Engineer: A phenylalanine on a strand of the target, a putative lumazine-binding protein from bacterium A37T11, lies against two helices of our 81-residue minibinder.

The target sequence is: MKMIVTPLFSAFIIFTSFTASKADGKPSNVSAVNNTLAQYVATVTQGRADHLDQLFSDSFTQRINGSGKANTFNKSQTIGLLKANKNIQQQCTTTFSIVDENNGCSIAKVEMKYPSFTKVDYVTITKDEKGYQVSQVVTTFK

The starting binder is: MYKDIVRAYLDSAKGKPVSYGGIIELDLFVIILMSPKEQKEAEEIIIKFLKEQGVEVDEKKFRKKFKKGIKKVEKEAKENQ

Predicted complex (target, then binder):
Amino acid sequence: MKMIVTPLFSAFIIFTSFTASKADGKPSNVSAVNNTLAQYVATVTQGRADHLDQLFSDSFTQRINGSGKANTFNKSQTIGLLKANKNIQQQCTTTFSIVDENNGCSIAKVEMKYPSFTKVDYVTITKDEKGYQVSQVVTTFK
Amino acid sequence: MYKDIVRAYLDSAKGKPVSYGGIIELDLFVIILMSPKEQKEAEEIIIKFLKEQGVEVDEKKFRKKFKKGIKKVEKEAKENQ
């Protein structure tokens, strides 16, 4: 029996996308907001259920709107649902973008297109002493 | 329309280990927006899906757990009103 550790790199080229900072060294809040949004999307579309306490603010709410009816869920209830979906990859085409930003508050639109409907999340990302977190999601369907 | 949403979530889980708890919790935020008639239809769609995945389904136990799950999530929604 022969134990060989082969640390050879895979031939894959991994893109590390960092927003280049200006030479003056100011931090890029756009990169932090985009990272938070990407983590949210990975949670809801790919079942990534790690670090959910850090992703969502303590005051987080999710409102789910349907035909003339809506329900609101808090952080612990929403995290409970997301953990139940751990490792489930959604069969949807996902697009997302920041649709408005103002002084530590960003609004994103996440569209998850399934074969016969689209789930739309409006995601509020806010900065506090813990950094950027998701503070509100409004979910609707079209 | 809500039947299509339930089916899409189930199709996303196809071929993966699926528990009653996981399926029920995923669908319940949406299911409580449905009428009682639509909830009954969703119940039948889920049972059919589980049988198609080769899961042995105790229908009485599932229906009891499904109704209990709906009551729990409706209570949670009311507490946040």

How does the binder sit around that ring?

Analyst: Every structure and binding effect here is inferred by computation, and none is measured. The ring is the target's Phe73, met by binder residues Phe29 from helix 2 and Val73 and Ala77 from helix 4. On helix 1, the binder's Ile5 rests against the target's Phe117 and Phe141. This design is our baseline until a candidate outperforms it.

Engineer: The first candidate is Asp4Trp/Asn80Tyr. Asp4 in helix 1 grazes the target's Ser116, while Asn80 in helix 4 hydrogen-bonds to its Gln77 and Thr72 backbone. What happens?

Analyst: It underperforms in silico, with no reliable placement on the target. Losing the amide's hydrogen bonds is a plausible cost, though the bulky tryptophan could also be responsible.

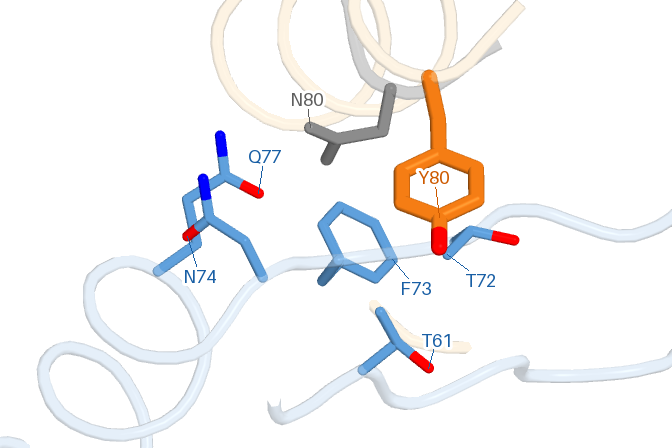
Asn80Tyr overlaid on the baseline pose, with the old side chain gray, the new one orange and target residues, including Thr72 and Gln77, blue. Here and below, any dashes link polar atoms that lie close in one sampled model; some don't hold up in repeat predictions, and the text doesn't count them.

Engineer: Binder Phe29 nestles among the target's Ile64, Phe73, Thr78 and Leu81. What does Phe29Lys do?

Analyst: Predicted affinity is about level, so the baseline stays. The pose is uncertain, but lysine's long hydrocarbon stem may partly stand in for the ring.

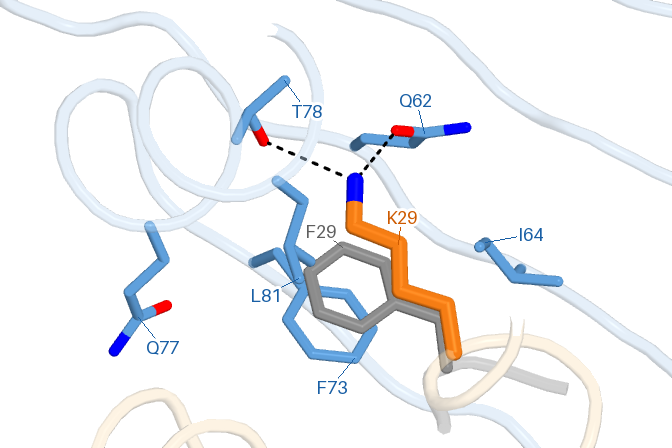
Phe29Lys among the target's Ile64, Phe73 and Leu81.

Engineer: And Ser12Lys? That helix 1 serine only brushes the target's Gln91 and Tyr114.

Analyst: Predicted binding is weaker. No dependable pose emerges, so I can only suggest that a long, charged side chain fits this spot poorly.

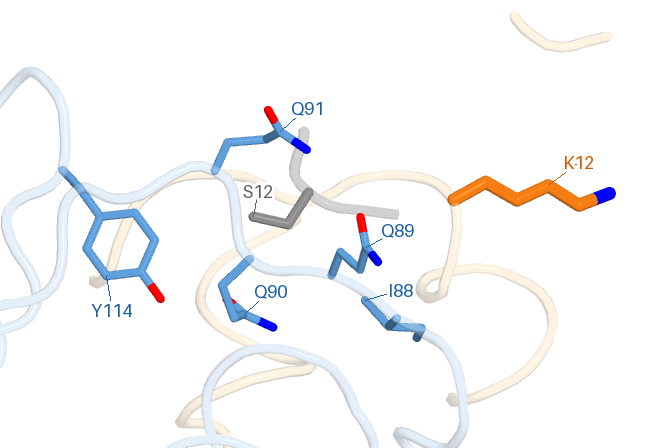
Ser12Lys overlaid on the baseline pose near the target's Gln90, Gln91 and Tyr114.

Engineer: Ile5Pro/Ala8Thr changes two helix 1 residues lying against the target's Phe117, with Ile5 also reaching its Phe141. How does that fare?

Analyst: Predicted affinity falls, and the binder's position is unresolved. Proline tends to disrupt helices, and threonine brings a hydroxyl toward an aromatic surface, so either could be at fault.

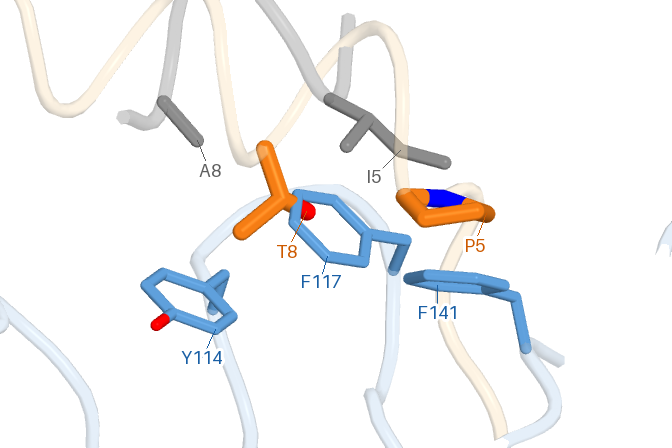
Ile5Pro/Ala8Thr superimposed on the baseline pose beside the target's Tyr114, Phe117 and Phe141.

Engineer: What about Glu25Phe/Phe29Thr in helix 2? Glu25 leans on the target's Ala84, and Phe29 covers the patch around its Phe73.

Analyst: The pair is predicted to bind worse, without a trustworthy pose. Threonine may be too short to span the patch, but its effect is entangled with the edit at 25.

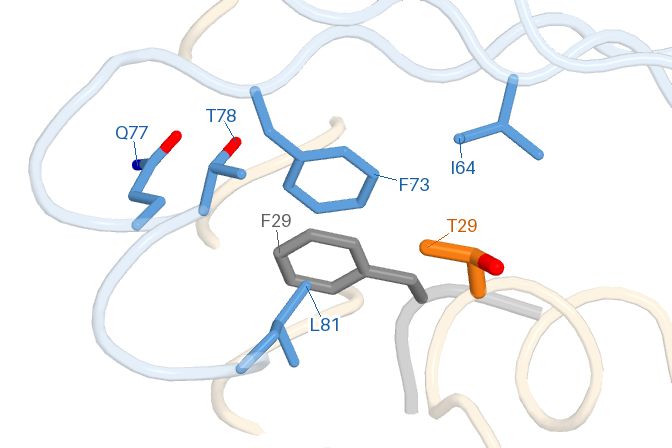
Phe29Thr facing the target's Ile64, Phe73 and Leu81.

Engineer: Gly22Phe/Phe29Met replaces the same ring, along with a helix 2 glycine that has no lasting target contact. What is the result?

Analyst: Predicted binding is essentially unchanged, and neither edit is kept. Phe22 meets the target's Ala84, while Met29 retains its Ile64, Phe73 and Leu81. A flexible chain of sufficient length seems able to replace the ring, unless Phe22 is masking a loss.

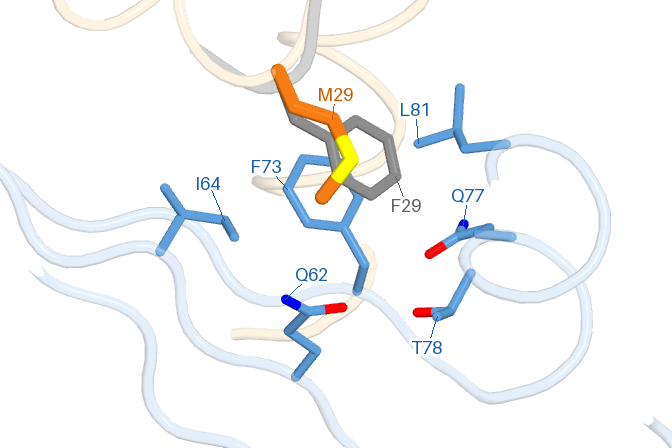
Phe29Met with the target's Ile64, Phe73, Thr78 and Leu81.

Engineer: Binder Tyr9, in helix 1, skims the target's Gln90, Tyr114 and Lys119. Does Tyr9Met matter?

Analyst: It performs much like the baseline in silico and is not adopted. Methionine makes no persistent contact, suggesting that the tyrosine's light touches add little in this design.

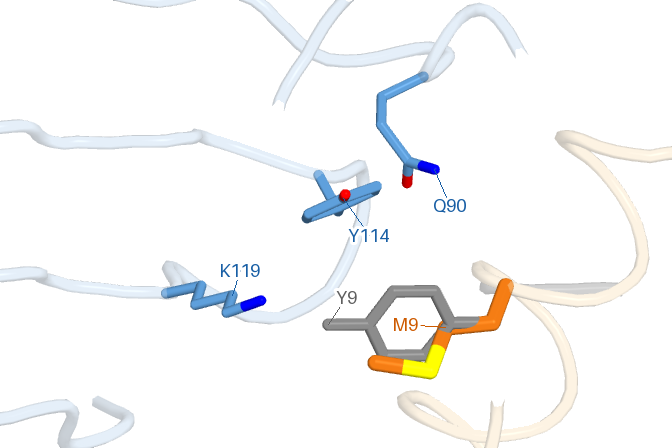
Tyr9Met near the target's Gln90, Tyr114 and Lys119.

Engineer: Then Ile5Asp, at the isoleucine resting on the target's Phe117 and Phe141?

Analyst: That is expected to reduce affinity. The new contacts are unclear, but a carboxylate is costly to strip of water, and two phenyl rings probably offer little in return.

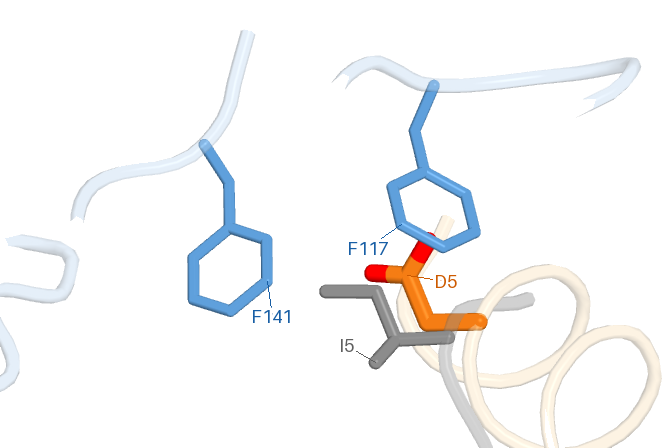
Ile5Asp overlaid on the baseline pose against the target's Phe117 and Phe141.

Engineer: How about Glu79Asn? This helix 4 glutamate only just reaches the target's Gln77.

Analyst: The candidate underperforms in silico and has no settled pose. So faint a contact doesn't explain the result. Asparagine's lower preference for helices might contribute.

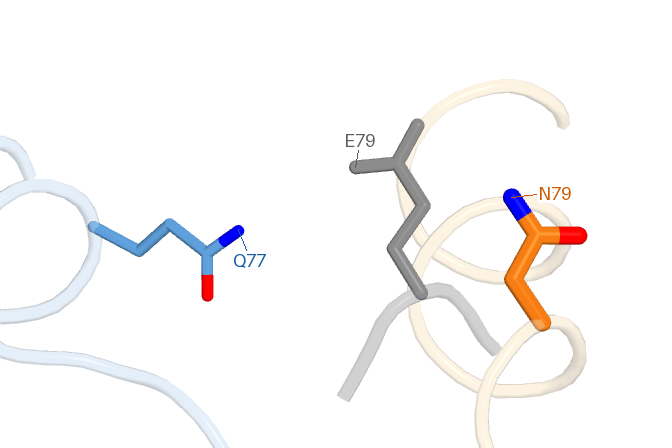
Glu79Asn superimposed on the baseline pose beside the target's Gln77.

Engineer: Ser12Tyr puts a ring where serine grazes the target's Gln91 and Tyr114. Which way does it go?

Analyst: Predicted affinity falls. The placement is doubtful, though the ring may be too bulky beside the target loop that carries Gln91.

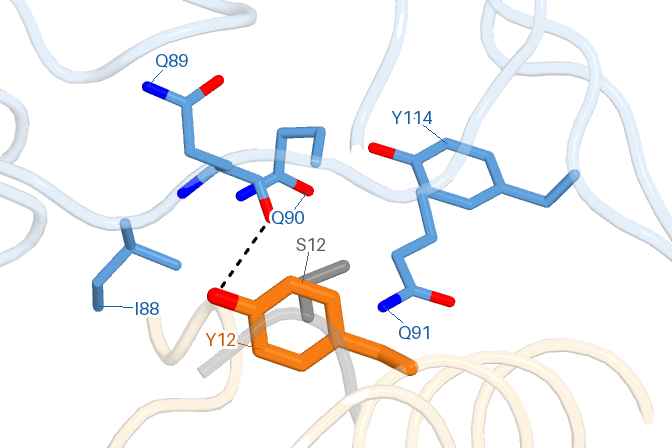
Ser12Tyr beside the target's Ile88 to Gln91 loop and Tyr114.

Engineer: Tyr9Val/Ser12His alters both helix 1 residues that lightly touch that loop and the target's Tyr114. What follows?

Analyst: Weaker predicted binding, with no clear arrangement of the complex. Histidine could crowd the loop and valine is a poor helix former, but the two effects can't be separated.

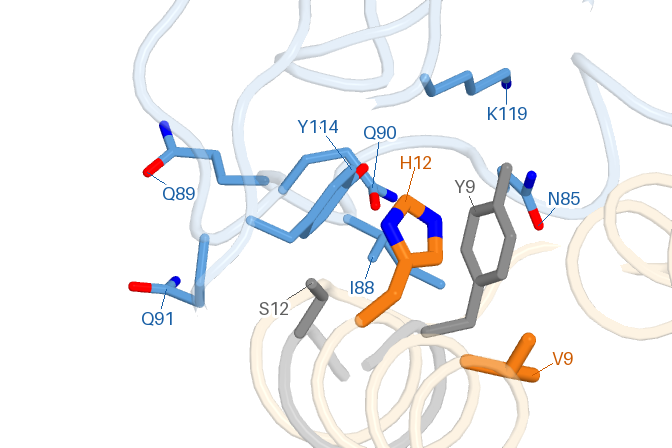
Tyr9Val/Ser12His overlaid on the baseline pose near the target's Gln90, Tyr114 and Lys119.

Engineer: And Ser12Ile alone, replacing the serine near the target's Gln91 with a hydrocarbon?

Analyst: It is predicted to bind worse, and its contacts can't be assigned. Isoleucine's branched side chain offers no hydrogen bonds, which may suit this largely polar loop poorly.

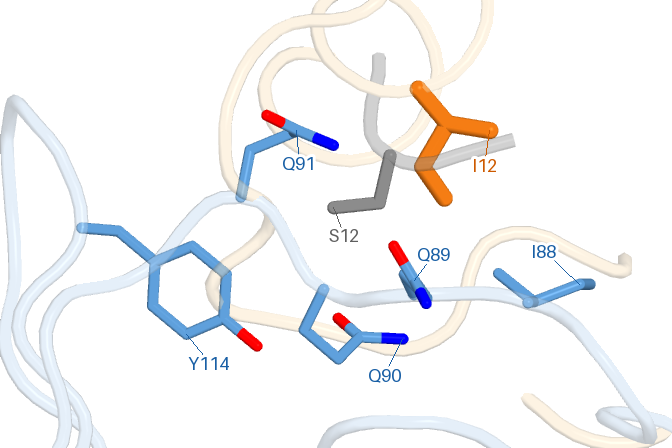
Ser12Ile laid over the baseline pose by the target's Ile88, Gln90 and Gln91.

Engineer: Ser12His/Leu26Phe changes that serine and a helix 2 leucine that skims the target's Leu81 and Asn85. How does it compare?

Analyst: It underperforms the baseline in silico, again lacking a reliable pose. Both candidates with His12 lose ground, which casts suspicion on histidine, although neither isolates it.

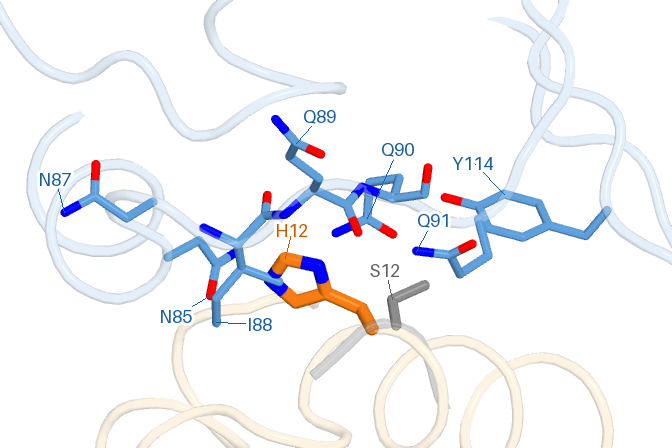
Ser12His overlaid on the baseline pose near the target's Ile88, Gln90 and Gln91.

Engineer: What of Ser12Leu/Glu76Ile? Besides the loop-facing serine, it replaces a helix 4 glutamate lying against the target's Gln77.

Analyst: Together they are expected to reduce affinity. The geometry is uncertain, but both put nonpolar groups near target glutamines, and either might be a mismatch.

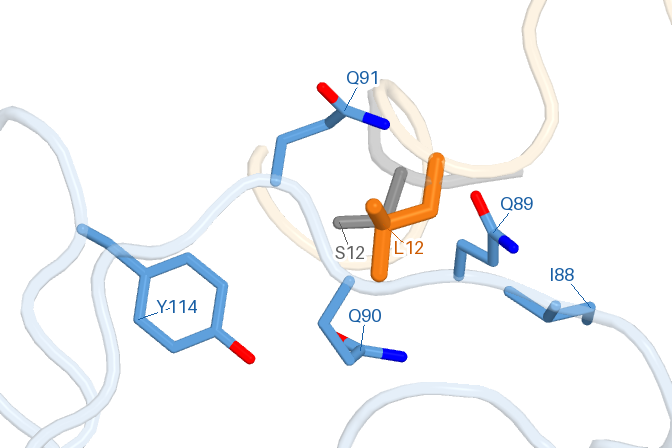
Ser12Leu superimposed on the baseline pose by the target's Gln90, Gln91 and Tyr114.

Engineer: Next is Leu26Arg, at the leucine in marginal contact with the target's Leu81 and Asn85.

Analyst: Predicted affinity rises, and this becomes the baseline. Arg26 settles against the target's Asn85, and the binder's pose shifts. A long side chain with a polar tip probably suits that polar helix residue better than leucine does. The shift also means other binder residues now have somewhat different neighbors.

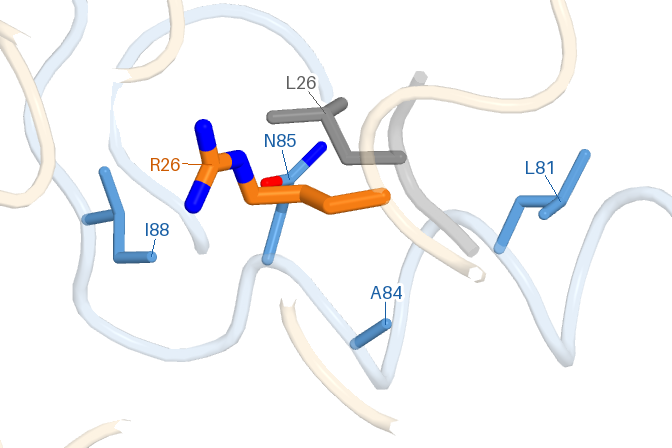
Leu26Arg beside the target's Leu81, Ala84, Asn85 and Ile88.

Engineer: In that baseline, Ile32 of helix 2 rests on the target's Asn71 and Phe73. What does Ile32Ser do?

Analyst: It is predicted to bind better and is carried forward with Arg26. The backbone of Ser32 hydrogen-bonds to the target's Lys69 and Asn71, and the serine makes a further hydrogen bond to Asn71. Binder Phe29 also regains contact with the target's Thr78. A small polar residue may let the helix approach this strand closely enough to bond with it.

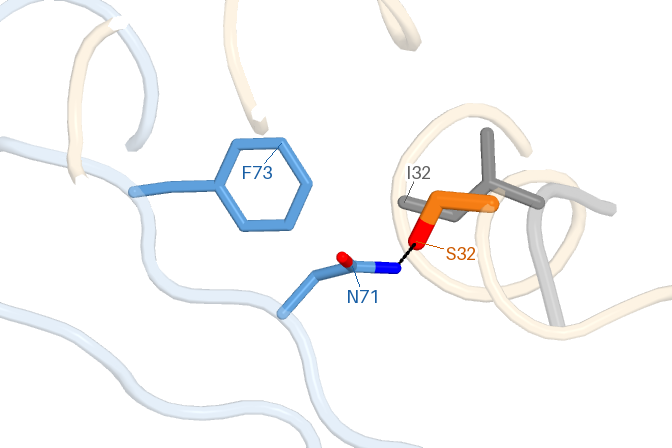
Ile32Ser next to the target's Asn71 and Phe73.

Engineer: Now Gly22Glu/Phe29Gln. Gly22 grazes the target's Ala84, while Phe29 touches its Gln62, Ile64, Phe73, Gln77, Thr78 and Leu81. What is the outcome?

Analyst: Predicted binding is far stronger, and both edits join the baseline. Gln29 still lies against the target's Ile64, Phe73 and Leu81 and adds a hydrogen bond to its Gln62. Glu22 only brushes Ala84, while binder Tyr9 gains a hydrogen bond to the target's Lys119. Glutamine plausibly covers the nonpolar patch while offering an amide to its polar rim, but Glu22 may share the credit.

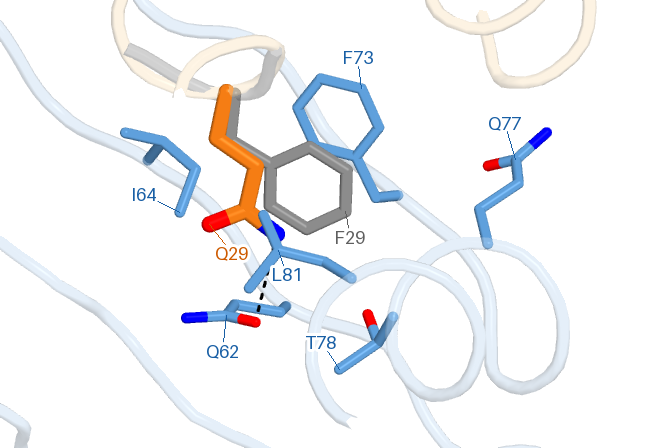
Phe29Gln among the target's Gln62, Ile64, Phe73 and Leu81.

Engineer: How does Ser12Asn/Asp27Asn fare? Ser12 now sits against the target's Gln90 and hydrogen-bonds to its Gln91 backbone. Asp27, in helix 2, has no stable target contact.

Analyst: It outperforms the baseline in silico, so both edits are kept. Asn12 preserves the serine's contacts, adds a hydrogen bond to the target's Gln90 and reaches its Ile88. The gain comes despite lost hydrogen bonds from binder Tyr9, Lys16 and Gln29 to the target's Lys119, Asn87 backbone and Gln62, respectively.

A compact, neutral amide may fit the loop where bulkier or nonpolar groups do not. However, those earlier edits precede the pose shift, and removing the charge at 27 could also help.

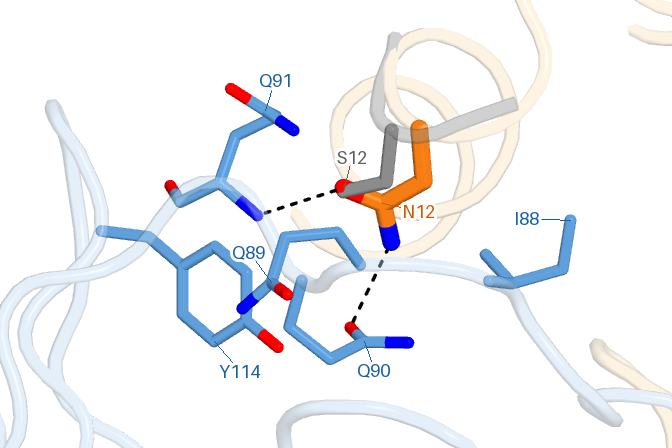
Ser12Asn beside the target's Ile88, Gln90 and Gln91.

Engineer: Asn12Glu/Gln29Asn changes that loop-bound asparagine and the glutamine on the target's Ile64, Phe73 and Leu81. What happens?

Analyst: Predicted affinity falls sharply, and the baseline stands. Glu12 keeps the bond to the target's Gln91 backbone but loses the Gln90 hydrogen bond and the Ile88 contact. Asn29 touches the same residues as glutamine. Elsewhere, binder Ala8 parts from the target's Tyr114, and Arg26 from its Asn85. Extra length and charge at 12 may unsettle the fit, though shortening 29 could matter too.

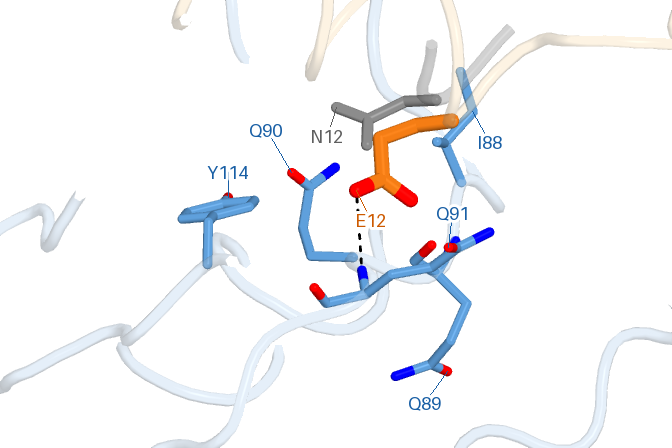
Asn12Glu near the target's Ile88, Gln90 and Gln91.

Engineer: Which design is best overall?

Analyst: The one carrying Ser12Asn/Gly22Glu/Leu26Arg/Asp27Asn/Phe29Gln/Ile32Ser. It is predicted to bind far better than the start, and its interface is modelled with confidence.

Its sequence is: MYKDIVRAYLDNAKGKPVSYGEIIERNLQVISLMSPKEQKEAEEIIIKFLKEQGVEVDEKKFRKKFKKGIKKVEKEAKENQ

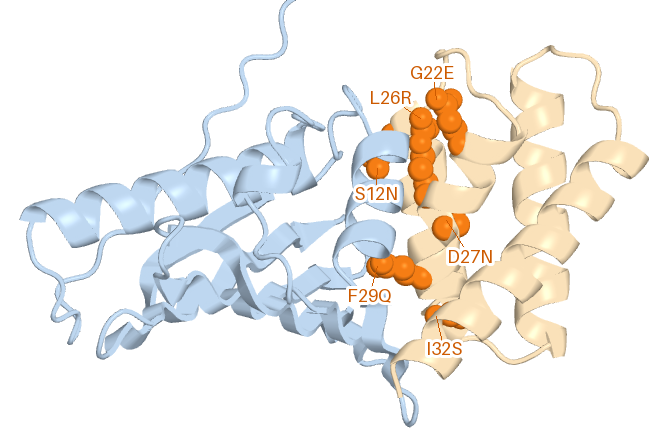
The whole final complex, with the target pale blue, the binder pale orange and side chains that differ from the start as orange spheres.

Engineer: So what does this target want from a binder?

Analyst: The predictions favor nonpolar cover for its aromatic residues, with polar partners around them. On binder helix 1, that means Ile5 and Ala8 against the target's Phe117 region, and a compact, neutral hydrogen-bonding residue at 12 for its Gln90 and Gln91.

On helix 2, they favor arginine at 26, which in the final model bonds to the target's Ala84 backbone and lies along its Asn85 and Ile88, and serine at 32 for its Lys69 and Asn71. Position 29 seems to need enough reach to cover the target's Ile64, Phe73 and Leu81, but need not be aromatic, and the best design has glutamine there. Helix 4 keeps Val73 and Glu76 against the target's Phe73, and Asn80 bonded to its Thr72 and Gln77.

The predictions argue against aspartate at binder position 5, bulky, nonpolar or charged residues at 12, and asparagine at 79. Less firmly, because the evidence comes from paired edits, they also discourage proline at 5, short side chains at 29 and giving up the amide at 80.